The target was the thiaminase-2/PQQC domain-containing protein from Phaeodactylum tricornutum.

Target sequence: MSIITGTRFTEKLKASSGEQWNRVVTHRFTKELAAGTIDREVLKKYLVQDHRFLDDFVVLLASIVANARSLSDRIPACQFLALITAKENTYFERCFESMNCSSEERKTIPDAACTTGFCNLMRQVAQNGTLGEMLSVIVVCEWTYMSWADLVKDVTVREDFTTYEWVDLHSGPEFEGVVSEYD

Starting minibinder sequence: MSGGEIRRRLLDRALSEVAPAVLAEEDGDEDDDLSEETKARRRAAAREAFTLLAIGPPPLFYDEDLV

The two are predicted to dock like this:
């Protein structure tokens, strides 16, 4: 896939969203997370909601693996599954421990409407969708998260792991591609 | 491999699957094997995911952002 084709597609998604894309990727949450000033109760509620997404995200990715047509096409999804079930899941567990947020407390927090809606979408495409439909959901999820993380990574305060590790998980040392040129 | 590189590779693979079909109409490429119904379902899934992220994406589960 050429970079030009991928860029044209995401530009069309951005354009068709009106102001929604900009609201998502520049949201107050991302700025407060990067600054290390986010309200601890807000962060806790967010992490509980997002940890609930993770289970359905794993199921969606498993369906992608099953529906891909070759080992080489499966490998990116398999590597991503390893990331989200190890390092990312452990991040959630470390955050809950740091906040003294027990599993019983987590159960008391109700699903947000968007949590319910997104989990239902993921289940429907995983069970009834085509590979392309599944991957369309992946494009939106990963593109928006990488976009906001890249916007704030260079100004992220690195004092509280609960904030900066979430930025790190969605941005990367791929800007160390410049650094790897010196290796 | 870093987490960021793993995410980038999945995103690039996903784009390689979904972007050509959506762009073929604009380029006048009639060699796309996908039905119009299939292409419409891909766009609808993407739009629904985006709408859900916009009203309350994972980093933005503030109640005041749902109104």
């Amino acid at each position: 896939m050429s970079i030009i084709t991928g860029t044209r597609f995401t530009e069309k998604l951005k354009a068709s969203s009106g102001e929604q894309w900009n609201r998502v990727v520049t949201h107050r949450f991302t700025k407060e997370l990067a600054a290390g000033t986010i309200d601890r109760e807000v962060l806790k509620k967010y992490l509980v909601q997002d940890h609930r997404f993770l289970d359905d995200f794993v199921v969606l990715l498993a369906s992608i693996v099953a529906n891909a047509r070759s080992l080489s096409d499966r490998i990116p999804a398999c590597q991503f599954l390893a990331l989200i079930t190890a390092k990312e899941n452990t991040y959630f567990e470390r955050c809950f421990e740091s906040m003294n947020c027990s599993s019983e407390e987590r159960k008391t927090i109700p699903d947000a409407a968007c949590t319910t809606g997104f989990c239902n979408l993921m289940r429907q495409v995983a069970q009834n969708g085509t590979l392309g439909e599944m991957l369309s959901v992946i494009v939106v999820c990963e593109w928006t998260y990488m976009s906001w993380a890249d916007l704030v990574k260079d100004v992220t305060v690195r004092e509280d792991f609960t904030t900066y590790e979430w930025v790190d998980l969605h941005s990367g040392p791929e800007f160390e591609g410049v650094v790897s040129e010196y290796d | 491999m870093s987490g960021g590189e793993i995410r980038r590779r999945l995103l690039d693979r996903a784009l390689s699957e979904v972007a050509p079909a959506v762009l073929a109409e604009e380029d006048g490429d009639e060699d796309d094997d996908l039905s119009e119904e299939t292409k419409a379902r891909r766009r609808a899934a993407a739009r629904e995911a985006f709408t859900l992220l916009a009203i309350g994406p994972p980093p933005l589960f503030y109640d005041e952002d749902l109104v």

All structures and effects described here were computed, and none was measured.

## Candidate 1: R47M and F61L

Binder R47, in helix 2, only grazed target S16, while F61, in helix 3, lay against target Q49, F53 and C114. In silico, the double mutant's affinity was on par with that of the starting design, which remained the current lead.

M47 rested against S16, and L61 met a different patch of the target, made up of V42, K45 and Y46. The new contacts may have offset the lost ones, though the two mutations could not be judged separately.

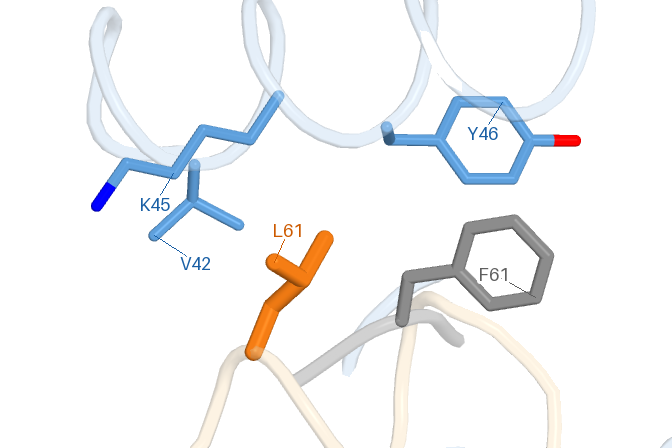
F61L near target V42, K45 and Y46, with the old binder laid onto the new pose (old side chain gray, new one orange, target residues blue). In every panel, a dashed line is a polar contact in that particular model; some don't hold up in repeat predictions, and the text doesn't count them.

## Candidate 2: L15F

Binder L15, in helix 1, touched target M1, F9 and V139. The L15F variant was predicted to be just as able to bind as the current lead, and it was not kept.

The ring retained those partners and also reached target T10 and W143, while a few contacts elsewhere fell away. This greasy site appeared to have room for a larger side chain without rewarding it.

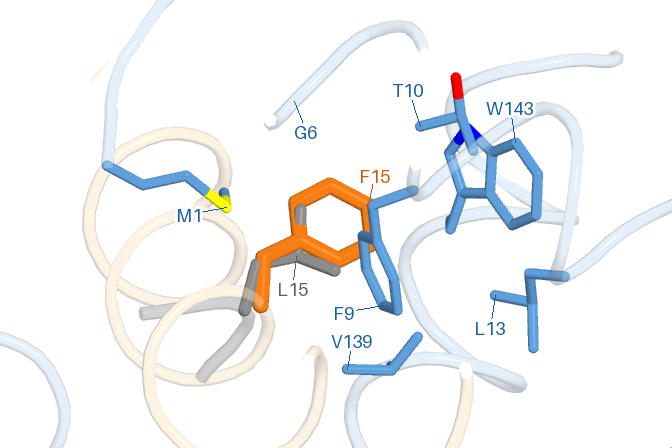
L15F among target M1, F9, T10, V139 and W143.

## Candidate 3: R7Y

Binder R7, in helix 1, formed salt bridges with target E88 and E142, hydrogen-bonded to H170 and the L169 backbone, and lay along F80 and L83. The predictions marked R7Y as probably a worse binder than the current lead.

Tyrosine still touched F80 and L83 and made hydrogen bonds to E88 and H170, but the salt bridges and the backbone bond were gone. A neutral hydroxyl was likely a poor substitute for a positive charge between acidic residues.

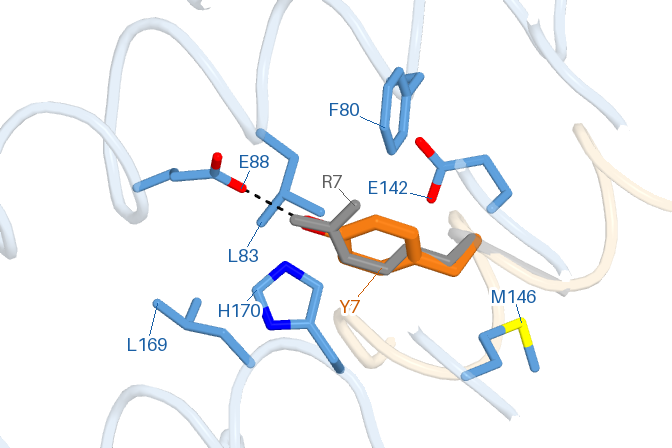
R7Y with target F80, L83, E88, E142 and H170.

## Candidate 4: D27E

Binder D27, in helix 1, made a salt bridge with target R8. In the model, D27E seemed to leave affinity intact, and the current lead stood.

Glutamate formed the same bridge. The pairing apparently tolerated an extra methylene, as is common for flexible charged groups at a protein surface.

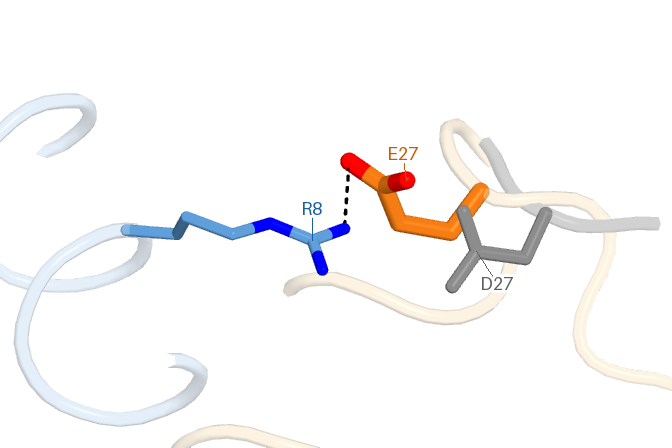
D27E beside target R8.

## Candidate 5: R7E

This mutation reversed the charge of binder R7, the helix 1 partner of target E88 and E142. The binder bearing R7E was predicted to engage the target less tightly than the current lead did.

E7 touched target F80 and M146, but it lost arginine's salt bridges and hydrogen bonds and put a negative charge close to E142. Repulsion may have contributed, but the simplest explanation covering both R7Y and R7E was that this site needed a positive charge.

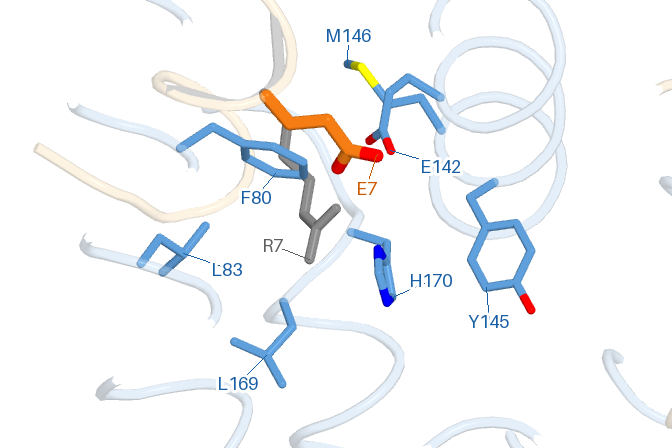
R7E with target F80, E142, M146 and H170.

## Candidate 6: D27W and A54G

Binder D27 paired with target R8, and A54, in helix 2, sat against target Q20. In silico, the variant's affinity declined relative to the current lead.

W27 found no lasting partner, while the backbone of G54 hydrogen-bonded to target R23. Losing the salt bridge could have been responsible, as could the tendency of glycine to loosen a helix. Neither mutation was tested alone.

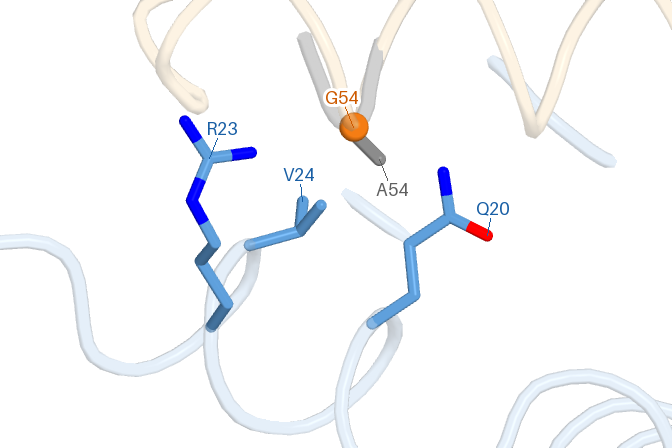
A54G near target Q20, R23 and V24.

## Candidate 7: F61Y

Binder F61 contacted target Q49, F53 and C114 from helix 3. F61Y was expected to leave the binder just as able to bind the target, so the current lead was unchanged.

Tyrosine kept only the Q49 contact, and binder I55 picked up target C114. Together with candidate 1, this suggested that the exact fit of the ring mattered little in this design.

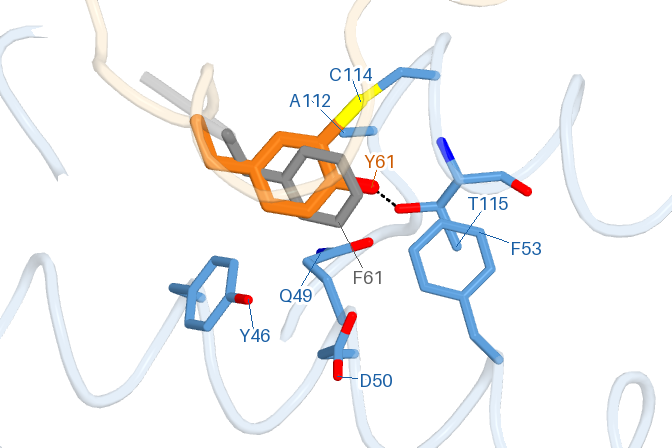
F61Y with target Q49, F53 and C114.

## Candidate 8: P58F and L60G

In helix 3, binder P58 touched target Y46, F53 and Y145, and L60 touched H27. By prediction, the pair was probably a neutral change, and it was not carried forward.

F58 lay against target H27, F29, T30 and Y46, whereas G60 had no consistent contact. Binder P57 took over target Y145, and P59 reached C114. The segment seemed to have rearranged, trading one set of contacts for another of similar worth.

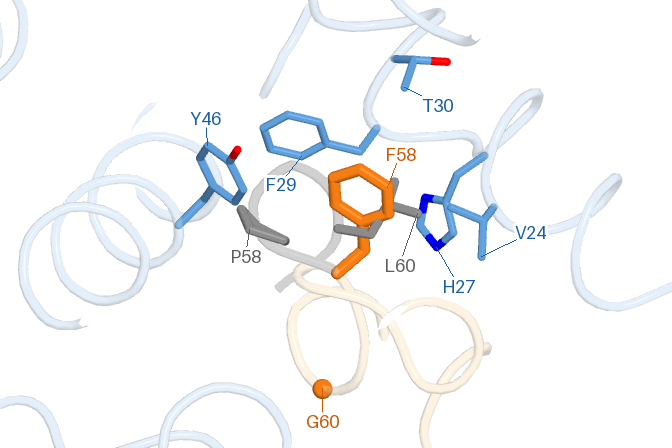
P58F and L60G near target H27, F29, T30 and Y46, with the old binder laid onto the new pose.

## Candidate 9: E48T

Binder E48, in helix 2, rested against target L121. E48T seemed to enhance predicted affinity by a large margin, and this variant became the current lead.

T48 hydrogen-bonded to target E133 and fitted against both E133 and S136. A short, neutral hydrogen-bond donor probably suited this acidic spot better than another carboxylate did. Contacts also shifted elsewhere, with binder L10 reaching target P76, V18 reaching V139 and R41 reaching T130, so some of the gain may have come from a reseating of the binder.

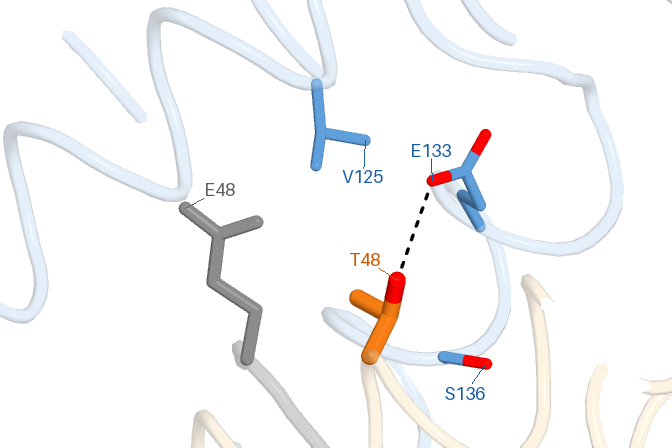
E48T with target V125, E133 and S136, with the old binder laid onto the new pose.

## Candidate 10: Y62F

In the current lead, binder Y62 of helix 3 nestled among target H27, R28, F29, E32, I38 and V42, with hydrogen bonds to R28 and E32. The binder bearing Y62F engaged the target less tightly in the model than the lead did.

F62 touched only H27, and binder L53, P57 and P59 each lost a contact. Since phenylalanine differs only by lacking the hydroxyl, that group likely held the ring in place and helped position the surrounding segment.

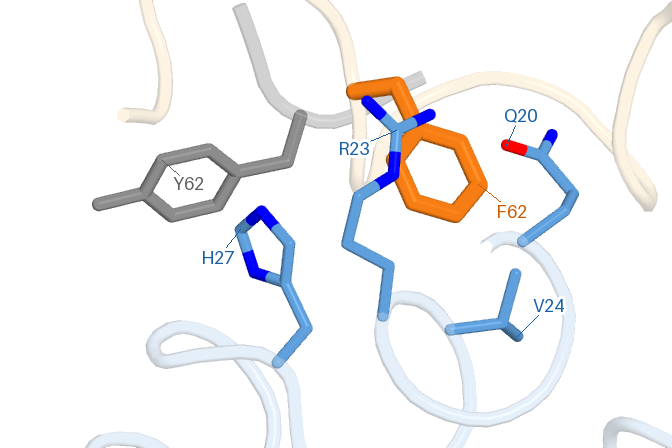
Y62F near target R23, V24 and H27, with the old binder laid onto the new pose.

## Candidate 11: G56M

Binder G56, in the loop between helices 2 and 3, made only glancing contact with target Q20, C114 and F118. In silico, the G56M variant's affinity fell below that of the current lead.

Methionine reached target F118, V140 and C141, and its backbone hydrogen-bonded to Q20. However, binder L53 lost target W21 and I55 lost C114. The added bulk may have displaced these neighbors, or the turn may have needed a backbone shape that glycine adopts more easily.

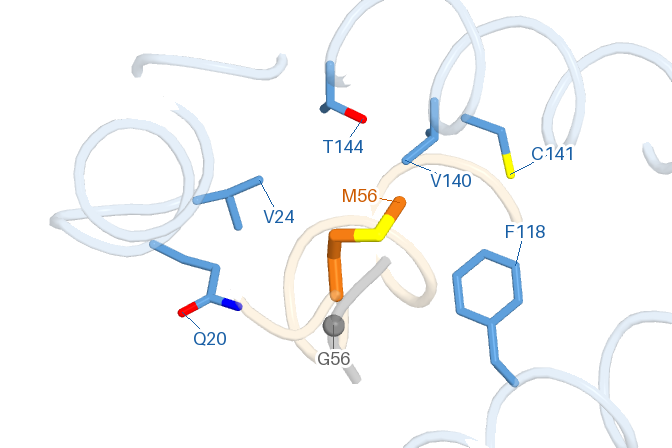
G56M among target Q20, F118, V140 and C141.

## Candidate 12: F50Y and L52I

In helix 2, binder F50 touched target L13 and S16, and L52 sat against F118, L121, V137 and V140. The double mutant was predicted to be less able to bind than the current lead.

Both new side chains kept the same partners, so their direct contacts did not explain the decline. Further along, binder I55, P57 and F61 lost interactions, hinting at a subtle shift that could not be assigned to either mutation.

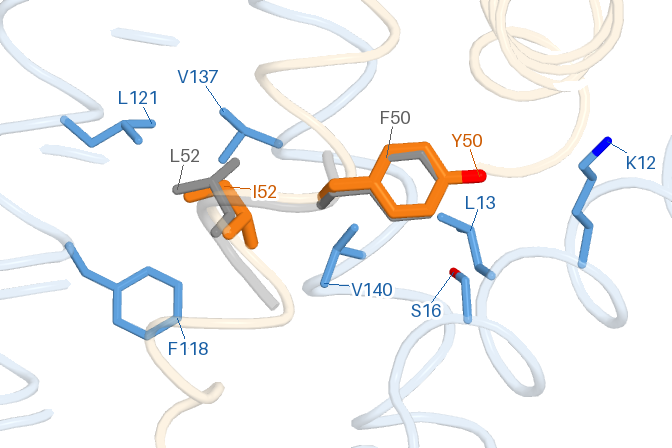
L52I and F50Y with target L13, S16, F118, L121, V137 and V140.

## Candidate 13: E26L

Binder E26, in helix 1, lay along target K12 and formed a salt bridge with it. The predictions marked E26L as probably a better binder, and it joined E48T in the current lead.

Leucine gave up the bridge but stayed against K12 and also reached target S16, which binder F50 no longer touched. Exposed salt bridges are often worth little because water competes for both charges, and covering the hydrocarbon stem of the lysine was plausibly worth more.

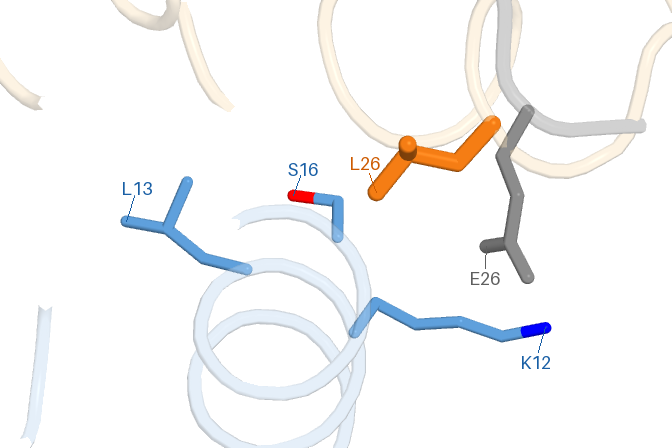
E26L with target K12, L13 and S16.

## Candidate 14: R41A and P59I

Binder R41, in helix 2, touched target T130 and sat near the similarly charged R69. P59, in helix 3, touched target V24 and Y145. Together the mutations seemed to enhance computed affinity, and both were carried into the current lead.

A41 only brushed T130 and no longer placed a charge near R69. I59 settled among target H27, F29, Y145 and W148, while binder F61 moved from target C114 and T115 to F29 and V42. Relief of repulsion and better filling of an aromatic pocket were both plausible causes, but neither was isolated.

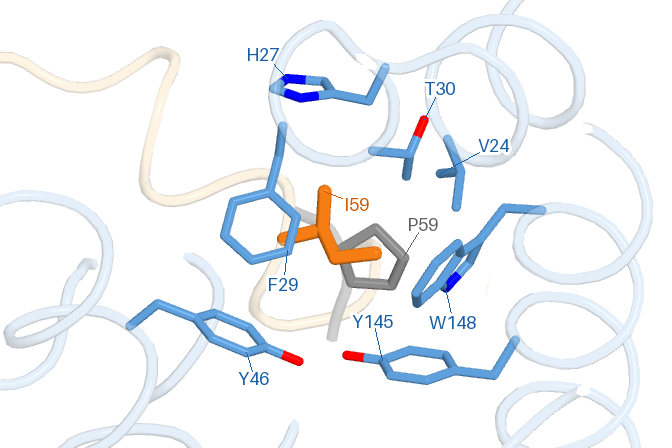
P59I among target H27, F29, Y145 and W148.

## Candidate 15: A54V

Binder A54, in helix 2, hydrogen-bonded to target Q20 through its backbone. The binder bearing A54V was predicted to engage the target as tightly as the current lead did, and it was not adopted.

Valine kept that bond and added no contact of its own. An interaction made by the main chain would be expected to depend little on such a modest change of side chain.

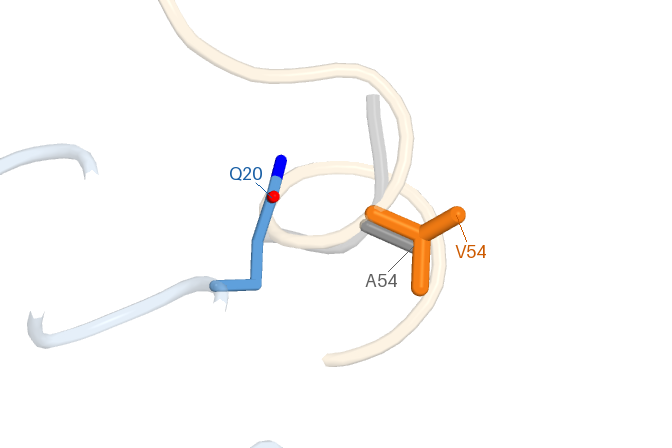
A54V beside target Q20.

## Candidate 16: R13Y and Y62M

Binder R13, in helix 1, formed a salt bridge with target D73 while lying near the positive R69. Y62 hydrogen-bonded to target R28 and E32 and touched H27, F29 and V42. In silico, the variant's affinity declined relative to the current lead.

Y13 touched target D73 and L135 without a salt bridge, and M62 met F29, V42 and Y46 without hydrogen bonds. The result agreed with Y62F in pointing to the hydroxyl at position 62, although R13Y may have shared the cost.

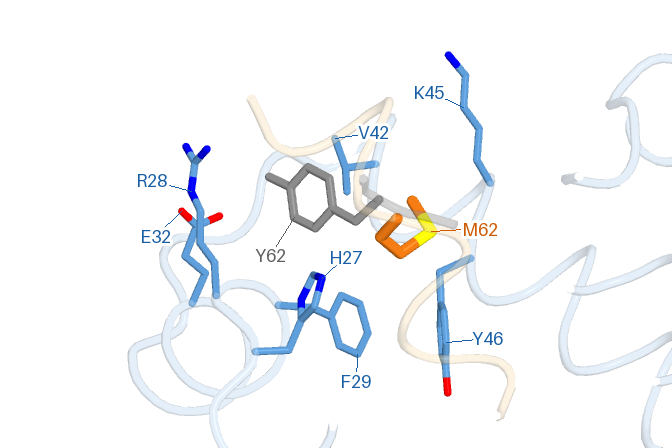
Y62M among target R28, F29, E32, V42 and Y46.

## Candidate 17: A44Y

Binder A44, in helix 2, rested against target E133. A44Y was expected to leave the binder just as able to bind the target, and the current lead was retained.

Tyrosine likewise touched only E133. Most of the ring probably faced solvent, where extra bulk offered nothing.

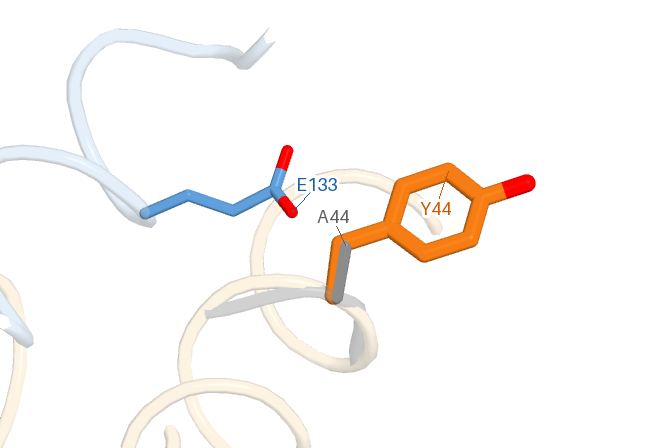
A44Y beside target E133.

## The final design

The best design was candidate 14, carrying E26L, R41A, E48T and P59I. It was predicted to bind far better than the starting design, and its interface was modelled with confidence.

Final sequence: MSGGEIRRRLLDRALSEVAPAVLAELDGDEDDDLSEETKAARRAAARTAFTLLAIGPPILFYDEDLV

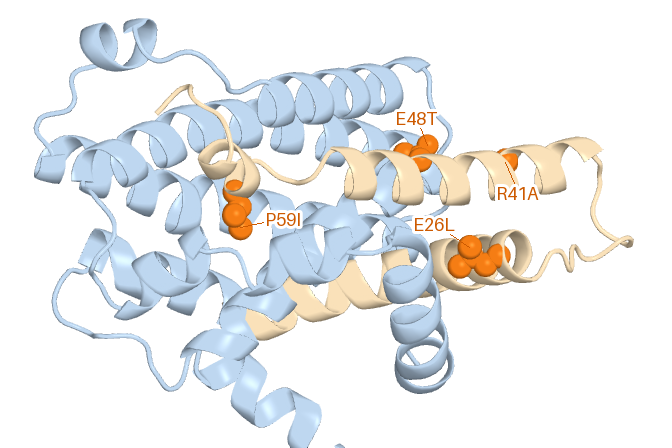
The whole final complex, with the target pale blue, the binder pale orange and the side chains that differ from the start as orange spheres.

## What the target wanted

The predictions favored specific polar anchors: arginine at binder position 7 between target E88 and E142, and tyrosine at 62 bonded to R28 and E32. At 48, threonine in place of glutamate beside target E133 gave the largest predicted gain.

Hydrophobic side chains carried much of the remaining modelled interface. Binder I6, L10, L11, L15 and V18 covered the surface around target F9, F80, L135 and V139, while L52, L53 and I55 covered W21, F118 and V140, though most of these were never varied. Leucine was favored at 26 against target K12, as was the combination of alanine at 41 with isoleucine at 59 in the aromatic pocket. Position 27 accepted either acidic residue opposite target R8, and positions 15, 44, 54 and 61 tolerated larger side chains with no predicted benefit.

The predictions argued against removing the positive charge at 7, dropping the hydroxyl at 62 or replacing the loop glycine at 56 with a bulky residue. They also disfavored the pairs D27W with A54G and F50Y with L52I.